# A minibinder for Motilimonas primosomal replication protein N

The target is primosomal replication protein N from Motilimonas.

Target sequence: MTENCLLLTGELINAPKLSKSPAGVVHCKFKLKHESRQTEAKYTRQCFCIMPVVVTGDIASQITEQIDKGSNIKVSGFLTSHKTQSGHGELVLHAQYIEKLF

Starting binder: GNVVARQFAKRLKEAGIPYSDEERKNMLEYARELNRKVRAVLKGASPEEIDRKVDQAFDRIPVEAIFHTDEEEFSSAVLEYLRENQ

All structures and binding effects here are computed rather than measured, and they may be mistaken.

## Around target S19 to K29

Round 1: the predicted outcome of I66→V + D70→Y is a large loss of binding. V66 keeps its backbone hydrogen bonds to target S21 and A23. In the neighboring binder loop, Y70 gives up the aspartate's hydrogen bond to target S19 and salt bridge with K29, instead lying against S19, H27 and K29 and bonding to the K29 backbone. Binder F8 also leaves target P22. Either substitution could be responsible, and neither is kept.

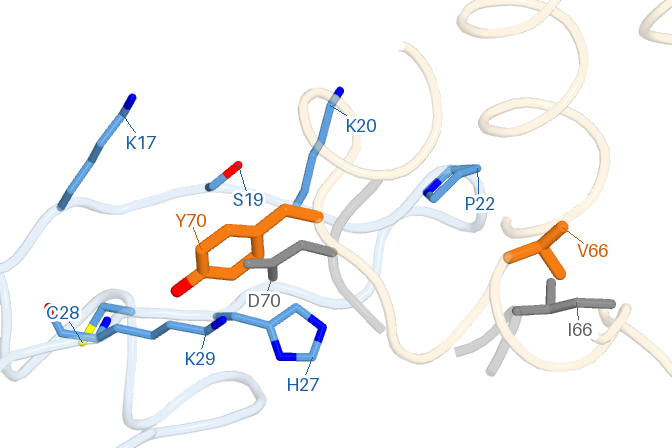
I66→V + D70→Y near target S19, H27 and K29, with old side chains gray, new ones orange and target residues blue. Each close-up shows one of several predicted models, with close polar atoms joined by dashes; the text counts only contacts that most of the models share.

Round 2: per the model, D70→A probably leaves affinity about where it is. Alanine only grazes target S19, K20 and S21, so the aspartate's hydrogen bond and salt bridge appear dispensable at this stage. D70 stays.

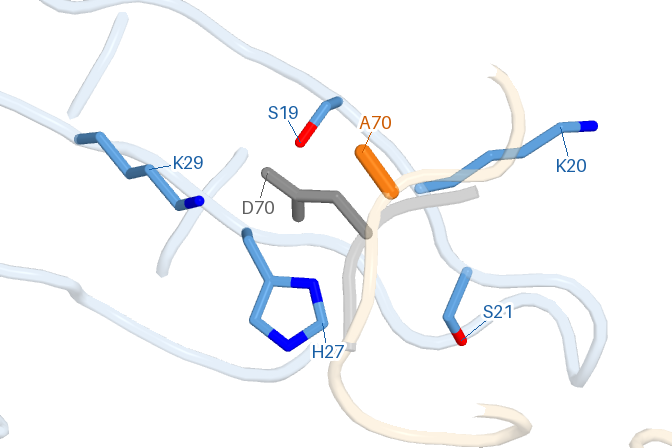
D70→A beside target S19, K20, S21, H27 and K29.

Round 3: with H68→N, the binder is predicted to hold the target more tightly. In helix 4, the histidine only brushes target S21 and H27, whereas N68 makes a backbone hydrogen bond to H27. The smaller side chain may let the chain settle closer. This becomes the working design.

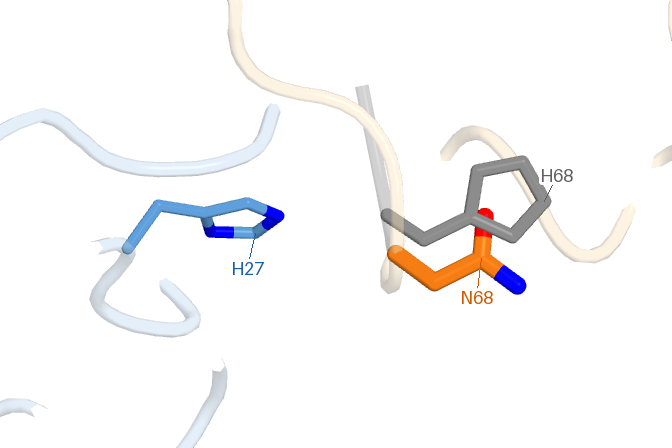
H68→N next to target H27.

Round 4: the computed outcome of E23→Y + E71→Q is no real change in binding. Y23, in helix 2, keeps the contact with target A23 and adds V25. Q71, in helix 5, keeps its backbone bond to target K20 and its packing along K20 to P22, and adds a hydrogen bond to the S21 backbone. The extra contacts bring no net benefit, and the pair is dropped.

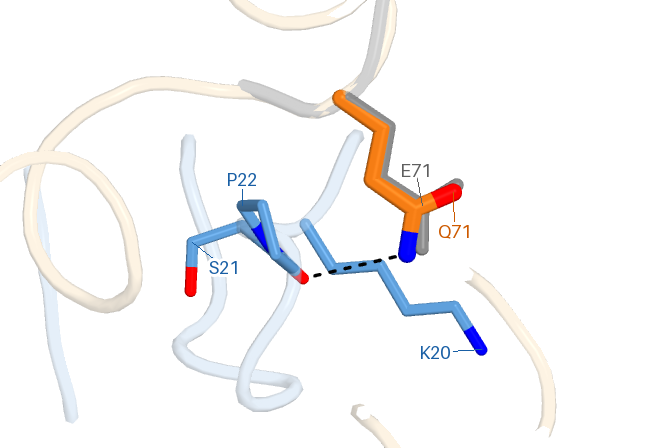
E71→Q against target K20, S21 and P22.

Round 5: the model suggests that I17→A + P18→V lowers affinity. Neither binder loop position has a lasting target contact before or after, yet N68 loses its bond to target H27. The effect is presumably indirect, perhaps through the loop's shape. Both are discarded.

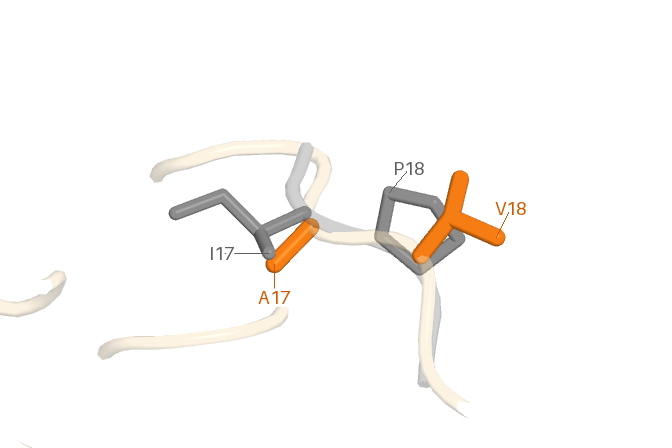
I17→A + P18→V, with no target residue near enough to draw.

## Helix 5 and target H82 to V92

Round 6: with E73→F, predicted binding is tighter. The glutamate's salt bridge with target K29 and hydrogen bond to H82 give way to a ring packed on H82 and V92, both good partners for an aromatic group. Binder E72 takes over the K29 salt bridge, while S76 settles on target T84 and bonds to the Q85 backbone. N68 loses its bond to target H27, but the added packing seems to outweigh that. F73 joins N68 in the working design.

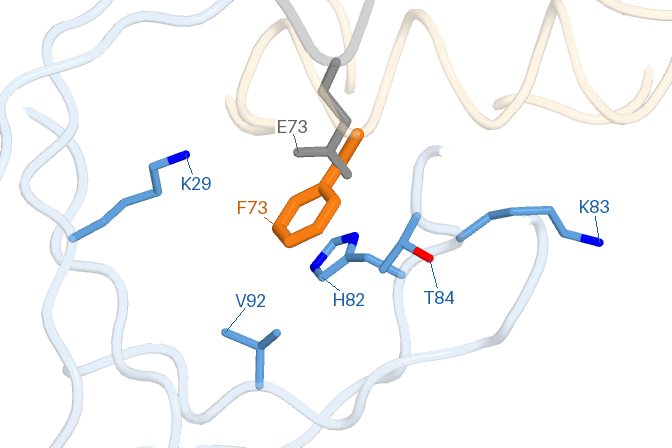
E73→F among target K29, H82, K83, T84 and V92.

Round 7: the predicted outcome of E84→F is a steep loss of binding. Near the end of helix 5, E84 pairs with target K83, while phenylalanine finds no steady partner. Binder D70 no longer packs on target K29, E72 loses its bridge to it, and F73 leaves H82. The charge pair may help hold the whole helix in place, and E84 is retained.

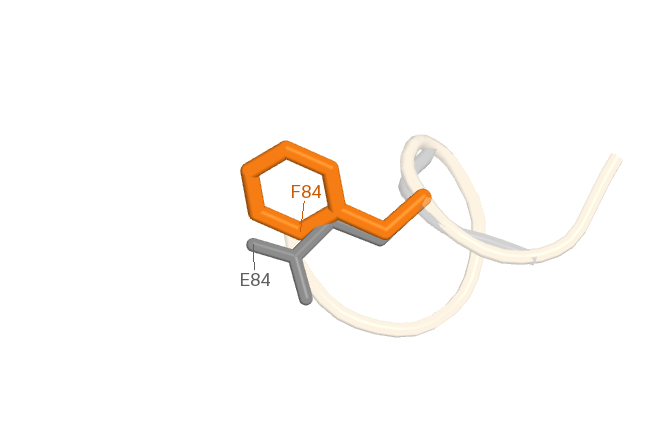
E84→F, with the previous binder laid onto the new pose and no target residue in drawing range.

## Helix 2 at target P22 and A23

Round 8: per the model, M27→R probably weakens affinity sharply. Binder M27 packs on target A23 and shares a backbone hydrogen bond with P22. With arginine, the complex cannot be placed reliably, so there are no new contacts to interpret. M27 stays.

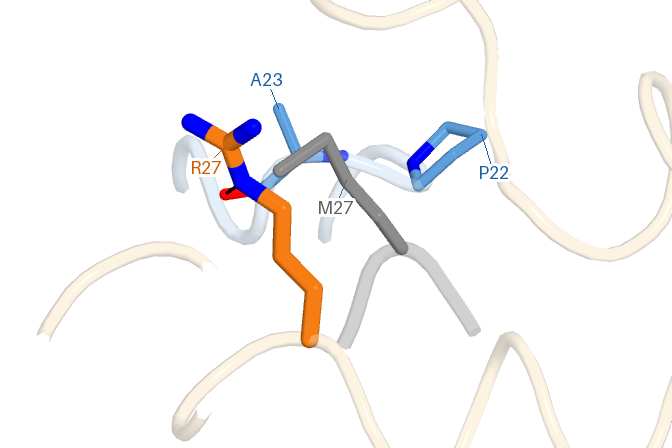
M27→R beside target P22 and A23.

Round 9: with M27→D, the binder is expected to bind far more loosely. D27 still touches target A23 but loses the P22 bond. Binder N26 loses its bond to the A23 backbone, and the D70 packing and E72 bridge at target K29 go too, although F67 gains a backbone bond to target H27. Both charges fare badly here, suggesting that this nonpolar loop tip prefers a nonpolar neighbor. Methionine remains.

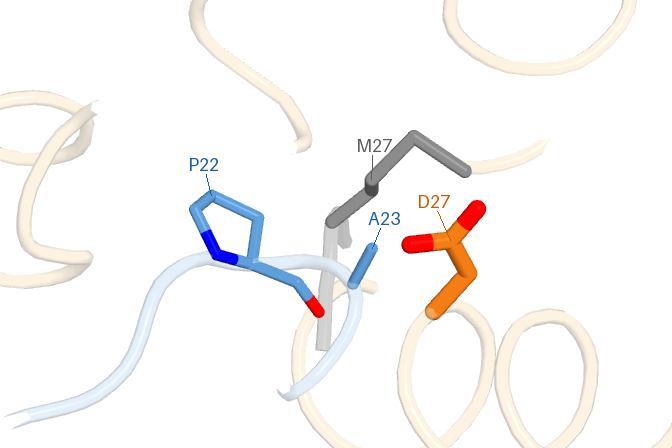
D27 in place of M27, near target P22 and A23.

## Facing target H27 and K83

Round 10: the computed outcome of N68→Q + F73→R is a major loss of binding. Q68, like N68 at this stage, only skims the target near S21 and H27. R73 abandons the packing on target H82 and V92 and just reaches K83, a like charge. The E72 bridge to target K29 and the S76 packing on T84 also vanish. Losing the ring is a plausible cause, though it is not tested alone. Neither is kept.

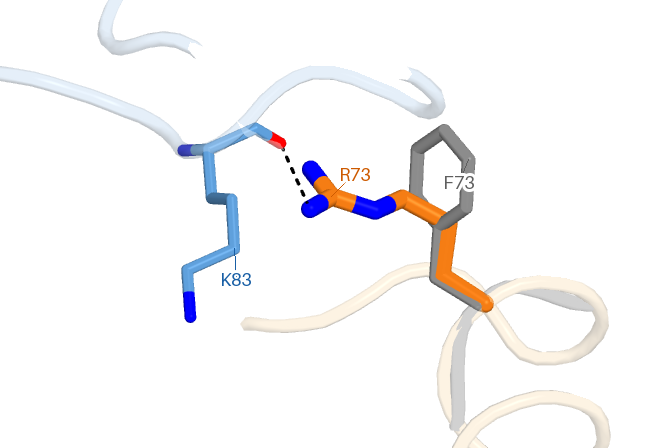
F73→R near target K83, with the previous binder laid onto the new pose.

Round 11: the model indicates that E23→H + N68→H greatly lowers affinity. H23 still rests on target A23 and H68 sits loosely by S21 and H27, yet E72 loses target K29 and F73 loses H82. The local contacts explain little, although the result agrees with the preference for asparagine in round 3. Both are dropped.

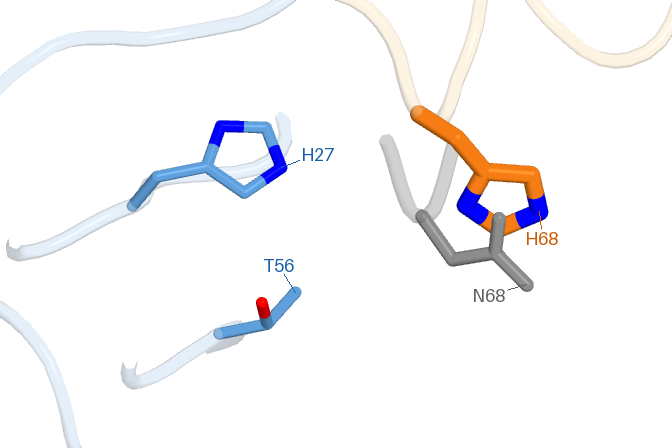
N68→H beside target H27 and T56.

Round 12: with A77→W, modelled binding is looser. The alanine in helix 5 lightly touches target K83, while tryptophan reaches Q85. Binder F73 trades target V92 for K83, S76 leaves T84, and E72 loses its K29 bridge. The large ring appears to shift the helix, so A77 stays.

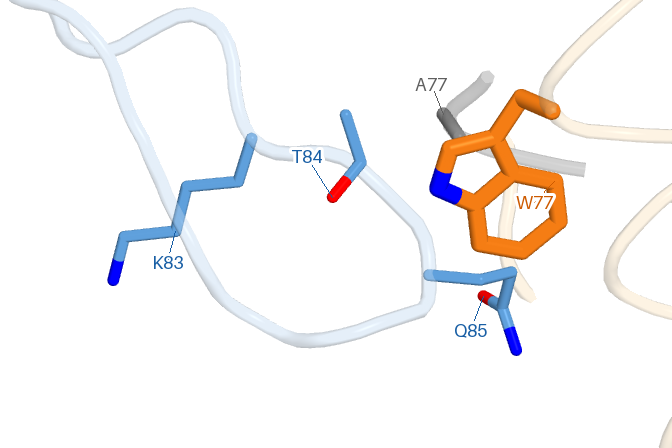
A77→W by target K83, T84 and Q85.

Round 13: the predicted outcome of A77→I is a large loss of binding. I77 makes no steady contact. Binder E71 gains a salt bridge with target K20, but D70 loses its S19 bond and E72 its K29 bridge. With both larger residues doing worse, position 77 seems to need a small one, and alanine is retained.

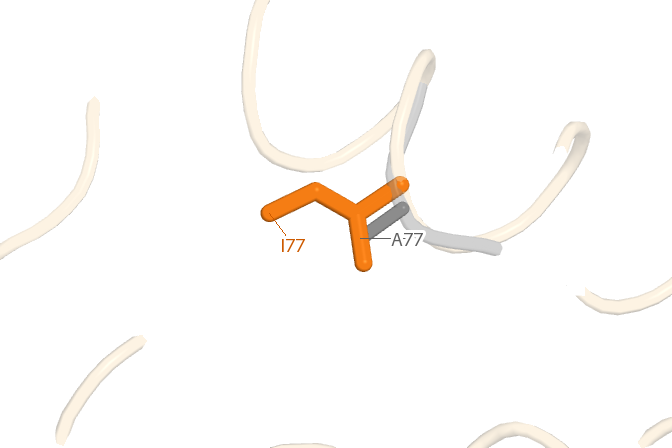
A77→I, with the previous binder superposed on the new pose and no target residue close enough to show.

Round 14: per the model, E80→D probably reduces affinity substantially. Binder E80 lies against target K83 and G87, whereas D80 contacts neither. F73 comes off target H82 and V92, and E72 off K29. The charge is unchanged, so aspartate's short-reaching carboxylate or its poor fit to a helix may be the cause. It is not kept.

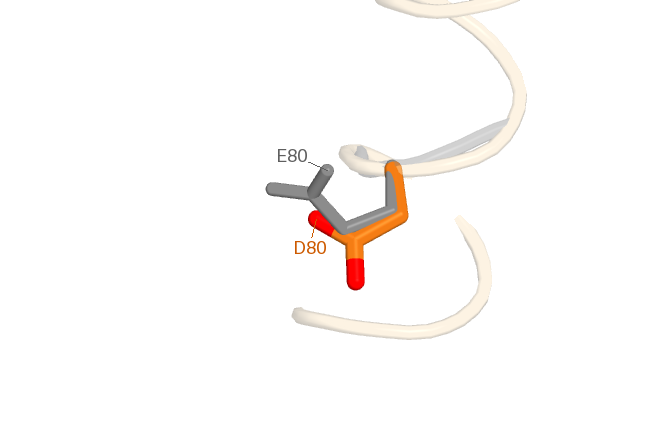
E80→D, with the previous binder overlaid on the new pose and no target residue near enough to draw.

## Along target K20 to K29

Round 15: with E72→A, the computed binding is much looser. Alanine cannot replace the salt bridge from helix 5 to target K29. Binder F73 also leaves target H82, and M27 loses its bond to P22. This single substitution suggests that the bridge steadies much of the interface, and E72 stays.

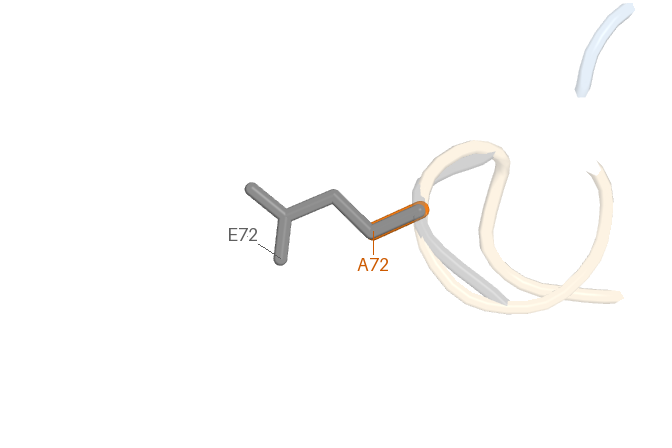
E72→A, with the previous binder laid onto the new pose and no target residue in range.

Round 16: the expected outcome of F8→I + F67→S is a severe loss of binding. I8, in helix 1, no longer reaches target P22. S67, in helix 4, keeps the backbone bond to target S21 but loses the packing on A23 and V25, and binder E23 and M27 lose contacts with the same target loop. Removing both rings probably opens the pocket around it, though their effects cannot be separated. Both phenylalanines stay.

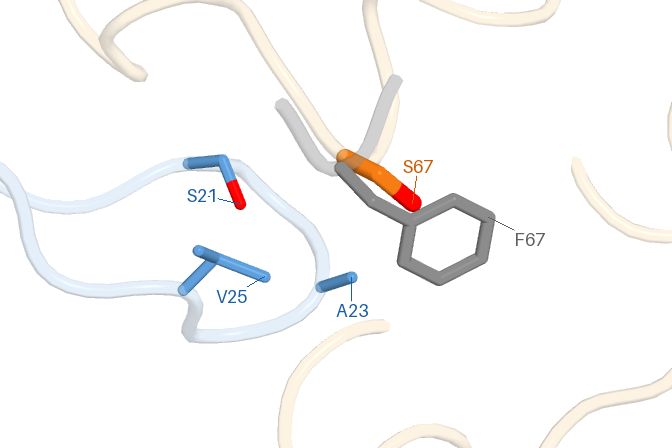
F67→S near target S21, A23 and V25.

Round 17: the model suggests that D70→N cuts affinity steeply. Binder D70 by now bonds to target S19 and H27 and both packs and pairs with K29, while N70 only brushes S19 and K20. E72 and F73 lose target K29 and H82, respectively. Since alanine was tolerated in round 2, the charge may matter more in this later design, or asparagine may itself fit badly. D70 is retained.

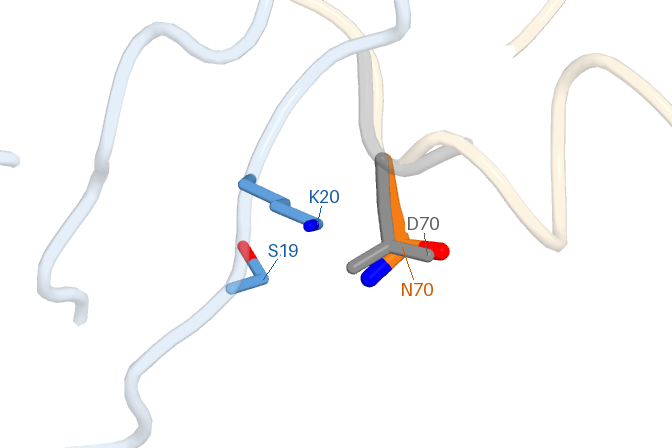
D70→N near target S19 and K20, with the previous binder superposed on the new pose.

Round 18: with A65→L + E71→L, the binder is predicted to bind far less tightly. L65, in helix 4, remains marginal to target S21 and P22, and L71 keeps the glutamate's contacts along K20 to P22. Elsewhere, binder F8 leaves target P22 and E72 loses K29. The contacts at the substituted positions do not explain the loss, and both are discarded.

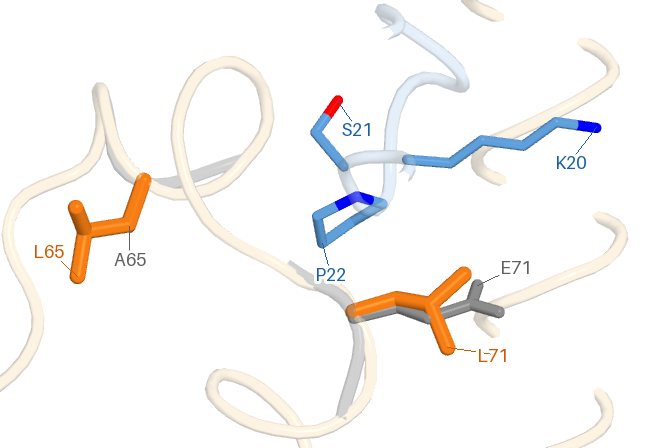
A65→L + E71→L around target K20, S21 and P22.

## Helix 5 along target K83 to G87

Round 19: the computed outcome of S76→A + E80→S is a gain in binding. A76 keeps the packing on target K83 and T84 without serine's bond to the Q85 backbone. S80 still touches target K83 but no longer G87. Smaller side chains may seat the helix better, and alanine favors helices, but neither substitution can be credited alone. Both are carried forward.

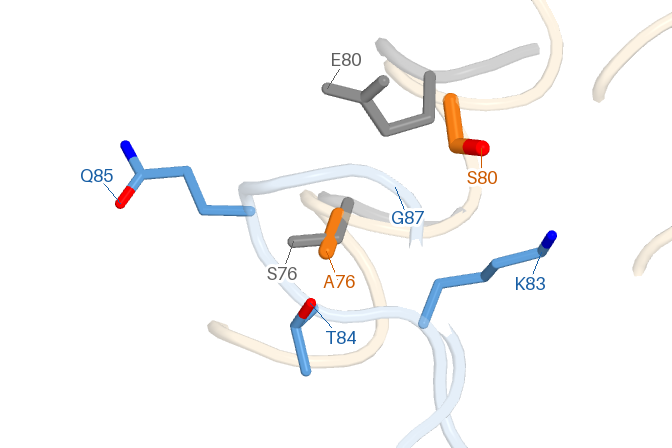
S76→A + E80→S alongside target K83, T84, Q85 and G87.

## What the target wants

The best design carries H68→N + E73→F + S76→A + E80→S. It is predicted to bind far better than the starting binder, with a confidently modelled interface.

Final binder: GNVVARQFAKRLKEAGIPYSDEERKNMLEYARELNRKVRAVLKGASPEEIDRKVDQAFDRIPVEAIFNTDEEFFSAAVLSYLRENQ

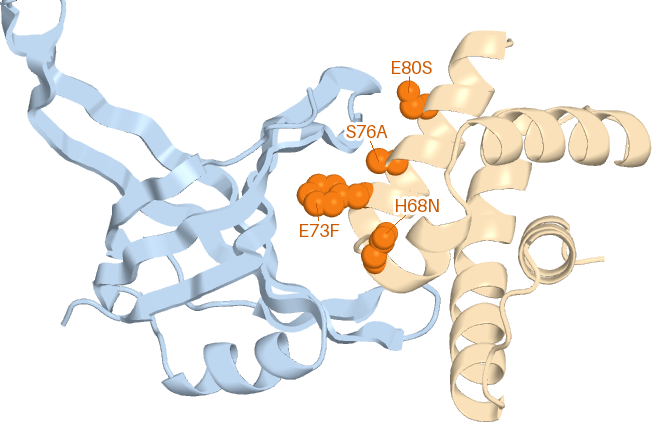
The whole final complex, with the target pale blue, the binder pale orange and side chains that differ from the start as orange spheres.

The predictions favor a largely nonpolar pocket around target P22 to V25, built from binder F8, M27, Y30, F67 and F74. Hydrogen bonds from binder N26 and the backbones of M27, I66, F67 and E71 secure the target's K20 to A23 stretch. Asparagine is preferred at binder position 68, beside target H27.

They also favor acids facing the target's lysines: D70 at K29, E72 at K17 and K29, and E84 at K83. Binder position 73 does best with an aromatic ring on target H82 and V92, and the helix face along target K83 and T84 with the small A76, A77 and S80.

The models argue against charge at binder position 27, bulk at 77, aspartate at 80, asparagine at 70, removing the acid at 72 or 84, and replacing F8 and F67 together.